The target is an RTX toxin-activating lysine-acyltransferase from Pseudomonadota.

Target sequence: MVKQDVYASAGFALELLARSRYHKQYPLNTYFHTEIFPALRRGQSRVYLTEQGVPTAMVTWAWLSEEVQQEVHSTGRALRAAEWTCGDRLFFNDWITPYGNIREVLHDMLHVVFPDTAEATSLRRNQDGSVRRINRWTGINVRRAEQSGAGRSAKGAAA

Starting minibinder sequence: MKYTLDEMQSIFAEILFNNPDELLDKAIASLKGLTYDDILFPESEEIKERAKEILEDFFEKYILQ

Predicted complex (target, then binder):
Amino acid sequence: MVKQDVYASAGFALELLARSRYHKQYPLNTYFHTEIFPALRRGQSRVYLTEQGVPTAMVTWAWLSEEVQQEVHSTGRALRAAEWTCGDRLFFNDWITPYGNIREVLHDMLHVVFPDTAEATSLRRNQDGSVRRINRWTGINVRRAEQSGAGRSAKGAAA
Amino acid sequence: MKYTLDEMQSIFAEILFNNPDELLDKAIASLKGLTYDDILFPESEEIKERAKEILEDFFEKYILQ
Repeated sequence: MVKQDVYASAGFALELLARSRYHKQYPLNTYFHTEIFPALRRGQSRVYLTEQGVPTAMVTWAWLSEEVQQEVHSTGRALRAAEWTCGDRLFFNDWITPYGNIREVLHDMLHVVFPDTAEATSLRRNQDGSVRRINRWTGINVRRAEQSGAGRSAKGAAA
Repeated sequence: MKYTLDEMQSIFAEILFNNPDELLDKAIASLKGLTYDDILFPESEEIKERAKEILEDFFEKYILQ
């Protein structure tokens, strides 16, 4: 796991966002304030680098209360600054993967960073920002524990 | 098949998260009772083979046109 200095991470985020066709639609100053800095200040982000120090991906996450999760899942609204750490429900807020490596980031999140999470969620949004689908994931240790009991039950959790 | 299993899994993950929208519904309909975790990160050879068959069929129908 790469520890992140806030300002180095902001620079990496800027480079990745500049290469992201999806994120080009957002005003950079607003996006950093709303979506990037709250995660960086809390250490709730991870940047992936080549051996040469070039960023290839970034992910941010929040810990939501039940109430905030329900509201975000139903409306798709952005998190308020205080909501980034307001409970115990893991929420992946942004995946910045302009080189097509989201599977590797997801593997790292579920197998290395959060292997014990019973459920993590993220949103797939429509063009207008509303919620198209809620993606749900399970940490590897929970998946394996369910498999250890599977002599009497079905395969792992539904997506 | 033009794509390896790893390549198919990576492309499928991008469809689940990023776009295009018309492929998302087809991808979800293709899961056949497997979770996203099962498709992308299979833990047994049985699940891996099921995931491979699902991905090959999806690619044949919707990607390799």

All structures here are computer models, and the binding effects are predicted from them rather than measured.

## Candidate 1: D25Y

What is the predicted binding outcome of D25Y? A large reduction relative to the parent sequence, meaning the best design so far, which is replaced only when a candidate improves on it. The binder's Asp25, in helix 2, forms a salt bridge with the target's Arg132. Tyrosine has no charge and makes no lasting contact. The binder's Asp21 also loses its salt bridge to target Arg124, and a new hydrogen bond from binder Asp38 to target Gln147 apparently cannot compensate.

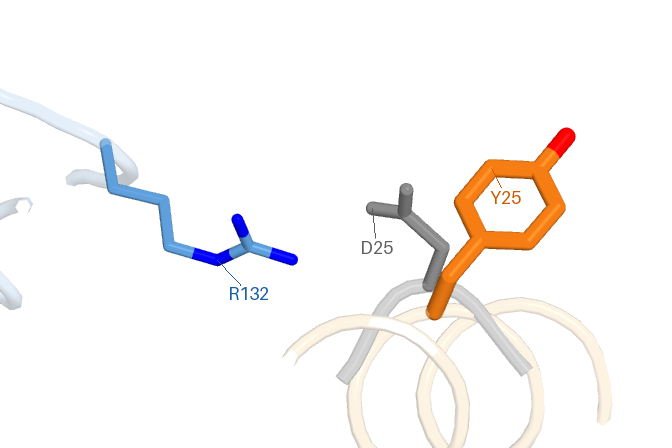
D25Y beside target Arg132, with the old side chain in gray, the new one in orange and the target's residues in blue. The close-ups each come from a single predicted structure, whose polar contacts are dashed; the discussion ignores those that don't recur across predictions.

## Candidate 2: G33W

Does G33W reduce the binder's affinity for the target? Yes, predicted affinity falls sharply. Gly33 lies in a binder loop with no consistent target contact, and the variant cannot be placed reliably. Contacts do not explain this result, though the loop may need glycine's small size or backbone freedom.

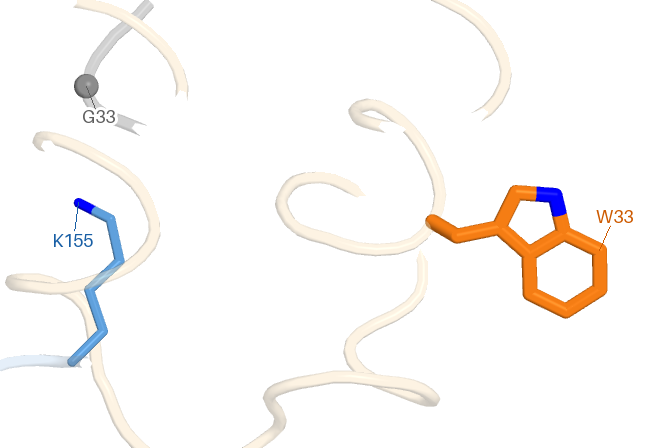
G33W overlaid on the parent's pose, near target Lys155.

## Candidate 3: P20M

With P20M, does the binder become less sticky toward the target? Yes, it is predicted to be much less sticky. The binder's Pro20 only grazes target Arg124, yet the methionine variant has no dependable binding arrangement. Proline's rigid ring may help shape the loop leading into helix 2.

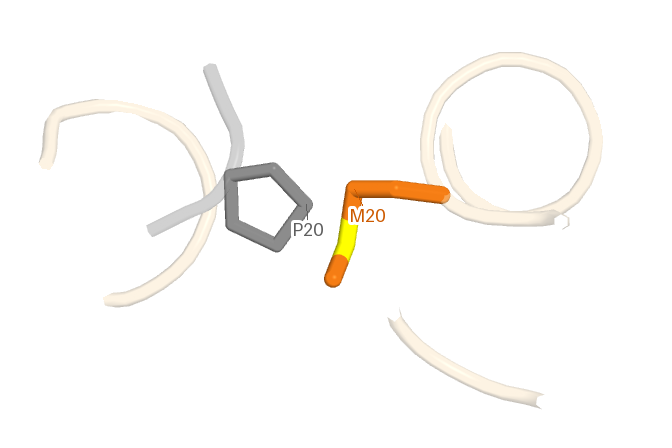
P20M overlaid on the parent's pose, with no target residue near enough to draw.

## Candidate 4: Y36P

Is the Y36P variant a poorer binder than the parent sequence? No, it is predicted to be a better one. Tyr36, in binder helix 3, hydrogen-bonds to target Asn135 and rests against both Asn135 and Trp137. Proline holds no steady contact here, so the contacts do not account for the gain. Proline often suits the start of a helix and may help set its shape. Y36P is carried forward.

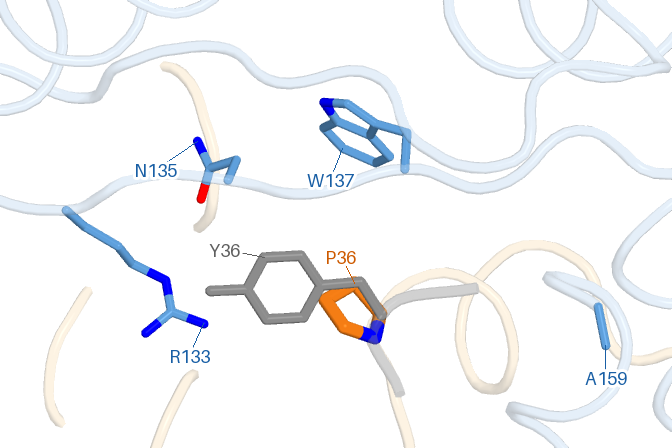
Y36P with target Arg133, Asn135 and Trp137.

## Candidate 5: I15K

Where does I15K stand relative to the parent sequence? Far behind in predicted binding. Ile15, in binder helix 1, hydrogen-bonds to target Arg124 through its backbone. Lysine could in principle keep that bond, but the variant's placement is uncertain. A positive charge may be unwelcome near this arginine-rich surface, or isoleucine may support the binder's fold.

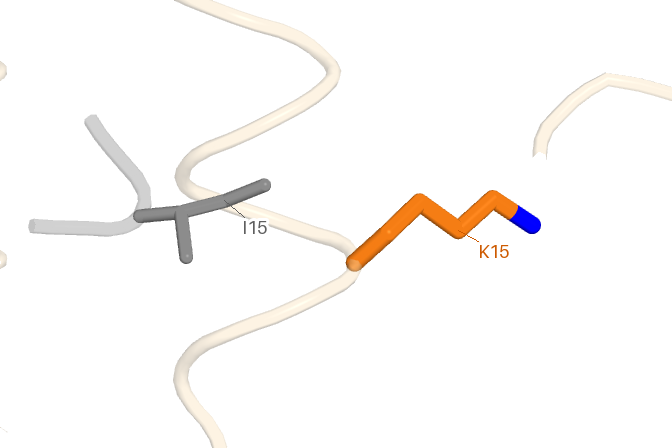
I15K overlaid on the parent's pose, with no target residue in drawing range.

## Candidate 6: F41S

What does F41S do to binding? It brings a large predicted reduction. From a binder loop, Phe41 nestles against the target's Arg103, Leu106, His107 and His111, while its backbone hydrogen-bonds to Arg143. No convincing complex emerges with serine, which is probably too small and polar to cover this patch.

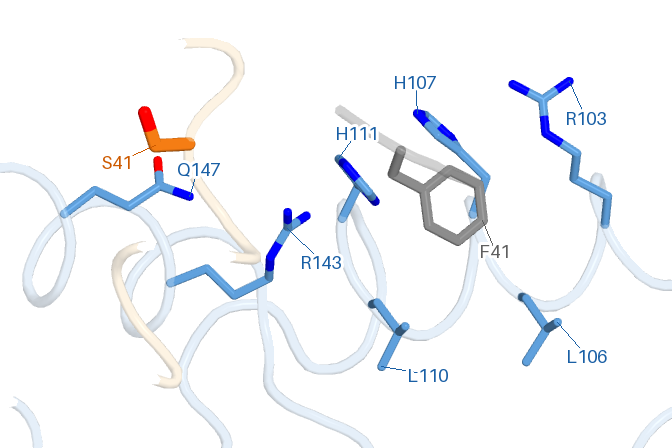
F41S overlaid on the parent's pose, among target Arg103, Leu106, His107, His111 and Arg143.

## Candidate 7: E43L

Does E43L lower affinity for the target? Yes, computed affinity drops steeply. The binder's loop residue Glu43 lies against target Ile140 and forms a salt bridge with Arg144. The leucine variant has no well-defined position on the target, plausibly because a hydrocarbon side chain cannot replace the charge pairing.

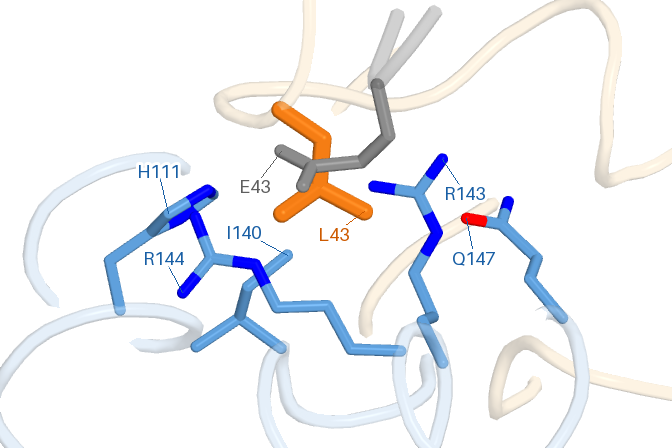
E43L overlaid on the parent's pose, near target Ile140, Arg143 and Arg144.

## Candidate 8: L40I

Does L40I make the binder less sticky? Yes, far less, according to the prediction. Leu40, in binder helix 3, makes a backbone hydrogen bond to target Arg103. With isoleucine, the binding arrangement is unresolved. That bond alone does not explain the result, but isoleucine branches closer to the backbone and may fit the helix less comfortably.

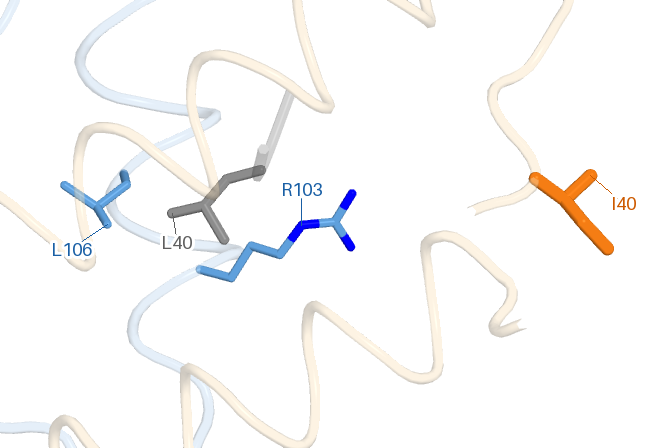
L40I overlaid on the parent's pose, beside target Arg103 and Leu106.

## Candidate 9: N18M

Is the N18M variant a weaker binder than the parent sequence? Yes, it is predicted to be much weaker. Asn18, at the end of binder helix 1, only brushes the target's Thr97, Ile102 and Arg124, yet the variant cannot be positioned with confidence. Such light contacts explain little. Asparagine may instead help finish the helix.

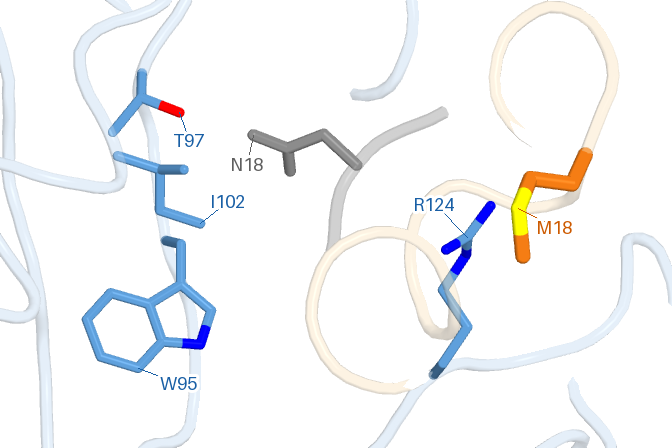
N18M overlaid on the parent's pose, with target Trp95, Thr97, Ile102 and Arg124.

## Candidate 10: D37P

How does D37P rank against the parent sequence? Far behind in modelled binding. The binder's Asp37 leans on target Arg143, whereas the proline variant yields no reliable complex. A second proline directly after Pro36 may distort the start of helix 3.

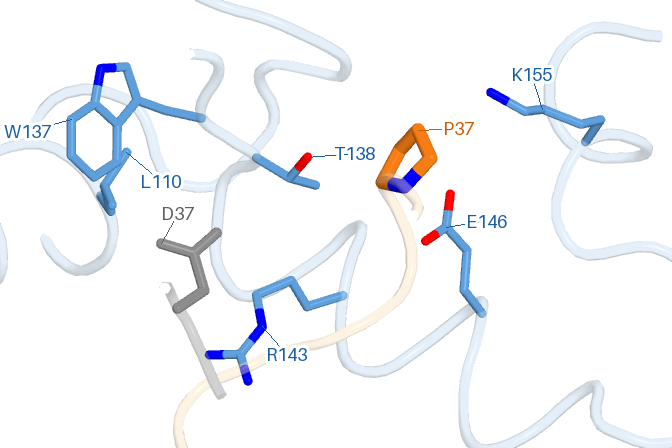
D37P overlaid on the parent's pose, near target Trp137, Thr138 and Arg143.

## Candidate 11: I28D

What is the binding outcome of I28D? A large predicted loss. Ile28, in binder helix 2, sits against target Arg133. Aspartate might seem a natural partner for arginine, but the variant finds no clear placement. This position probably needs nonpolar bulk more than an opposite charge.

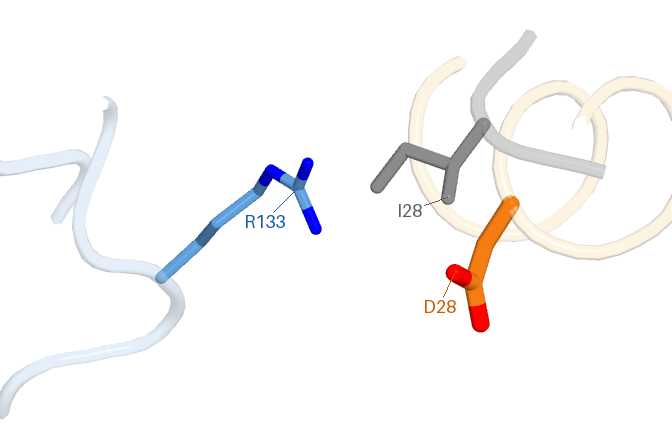
I28D overlaid on the parent's pose, beside target Arg133.

## Candidate 12: F17D

Does F17D reduce affinity? Yes, predicted affinity decreases greatly. Phe17, in binder helix 1, fits against the target's Ile102, Leu106 and Trp137. With aspartate, the modelled arrangement is unreliable. Removing the ring and putting a charge among these hydrophobic side chains are both likely to be costly.

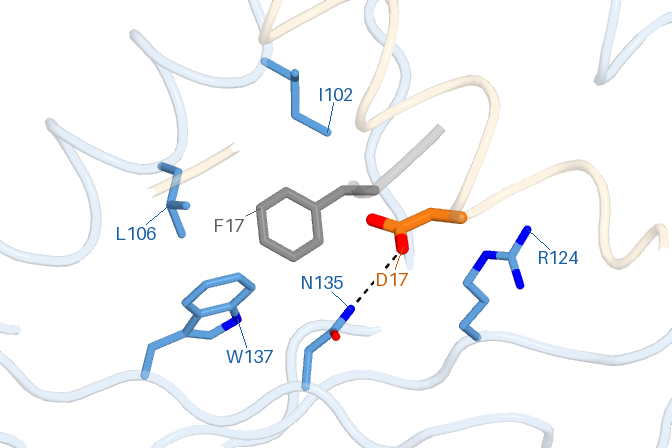
F17D with target Ile102, Leu106 and Trp137.

## Candidate 13: D25Y with Pro36 present

With D25Y added to a parent sequence that now carries Pro36, does the binder become less sticky? Yes, it is expected to be much less so. The binder's Tyr25 only skims target Arg132, where Asp25 forms a salt bridge, and binder Asp21 loses its backbone hydrogen bond to that arginine. A large loss in both backgrounds suggests that the negative charge matters.

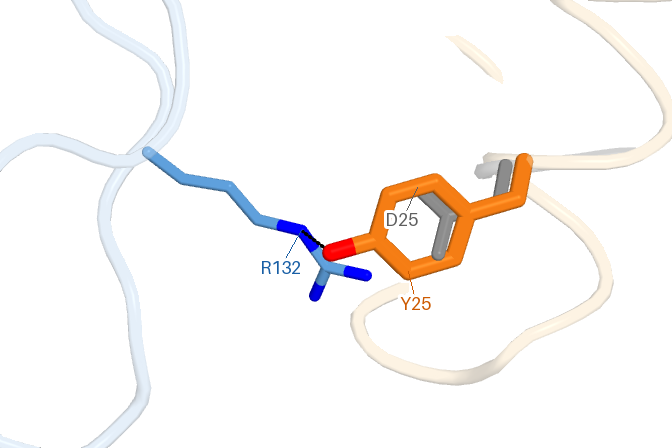
D25Y beside target Arg132.

## Candidate 14: D37Q

Is the D37Q variant a poorer binder than the parent sequence? No, its predicted binding is better. In the parent, binder Asp37 rests only against target Arg143. Gln37 keeps that contact, adds a backbone hydrogen bond to Arg143, packs against target Trp137 and hydrogen-bonds to the backbone of target Thr138. The longer, neutral side chain seems to reach this site better, although binder Glu14 loses its hydrogen bond to the backbone of target Ile102. D37Q joins Y36P in the parent sequence.

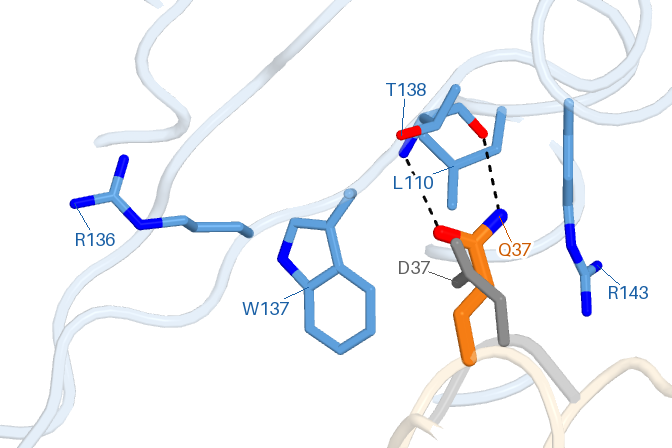
D37Q with target Trp137, Thr138 and Arg143.

## Candidate 15: L16Y

Where does L16Y stand relative to the parent sequence? Behind it in predicted binding. In binder helix 1, tyrosine keeps Leu16's backbone hydrogen bond to target Arg124 and adds a hydrogen bond to Arg133. Binder Glu14 also gains bonds to the backbones of target Asn101 and Ile102. However, binder Asp21 loses its Arg124 salt bridge and its packing against target Arg132, and binder Gln37 loses its backbone bond to target Arg143. These losses appear to outweigh the gains, and Leu16 stays.

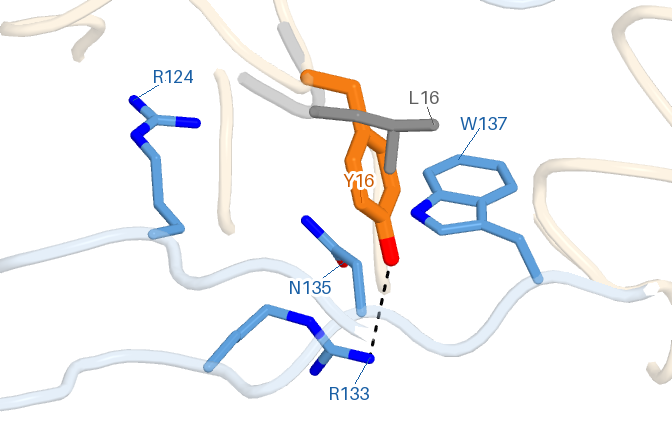
L16Y with target Arg124, Arg133, Asn135 and Trp137.

## Candidate 16: N19G

What does N19G do to binding? It brings a predicted improvement. In the parent, the binder's loop residue Asn19 hardly reaches target Arg124, whereas Gly19 hydrogen-bonds to it through the backbone. Glycine's flexibility may let the loop turn toward the arginine. The gain comes despite binder Leu24 losing its contact with target Arg132, and binder Gln37 its backbone bond to target Arg143. N19G is carried forward.

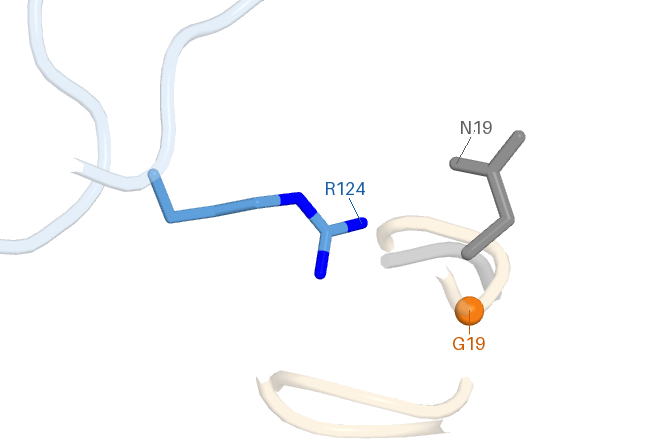
N19G beside target Arg124.

## Candidate 17: E43D

Does E43D reduce the binder's affinity? No, predicted affinity stays about the same. The binder's Glu43 touches target Ile140 and pairs with Arg144, while the shorter aspartate forms a salt bridge with target Arg143 instead. Alongside E43L, this suggests that charge matters more than length here. The parent sequence keeps Glu43.

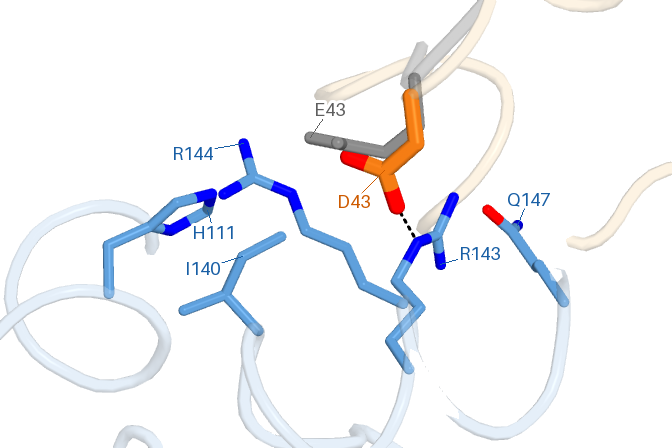
E43D with target Ile140, Arg143 and Arg144.

## What this target wants from a binder

The best design of the series is candidate 16, which combines N19G, Y36P and D37Q. It is predicted to bind far better than the starting sequence, and its interface is modelled with confidence.

Final sequence: MKYTLDEMQSIFAEILFNGPDELLDKAIASLKGLTPQDILFPESEEIKERAKEILEDFFEKYILQ

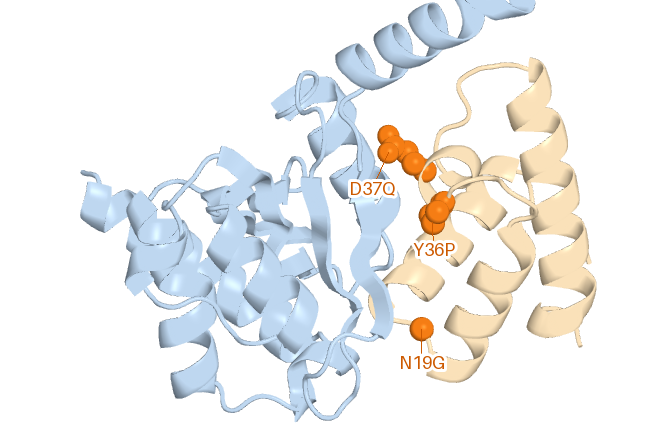
The whole final complex, with the target in pale blue, the binder in pale orange and the N19G, Y36P and D37Q sites as orange spheres.

The predictions favor two aromatic anchors on the binder: Phe17 against the target's Trp95, Ile102, Leu106 and Trp137, and Phe41 against its Arg103, Leu106, His107 and His111. The binder's Ile28 adds nonpolar packing against target Arg133.

Around these anchors, acidic binder residues meet target arginines. Asp25 pairs with Arg132, and Glu43 with Arg144, though aspartate serves about as well at position 43. Asp6 pairs with Arg103, Asp21 with Arg124 and Arg132, and Asp38 with Arg143, but no mutation tests those binder positions directly.

The predictions also favor glycine at binder position 19, whose backbone joins those of Ile15 and Leu16 in holding target Arg124. In helix 3 they favor proline at 36 and glutamine at 37, both of which lie against target Trp137 in the final model.

They disfavor small polar or charged replacements at binder positions 17, 28 and 41, swapping the acids at 25 and 43 for bulky neutral residues, and introducing lysine at 15, tyrosine at 16 or proline at 37. They also favor keeping the binder's Asn18, Pro20, Gly33 and Leu40, which have little side-chain contact with the target but may hold the binder in shape.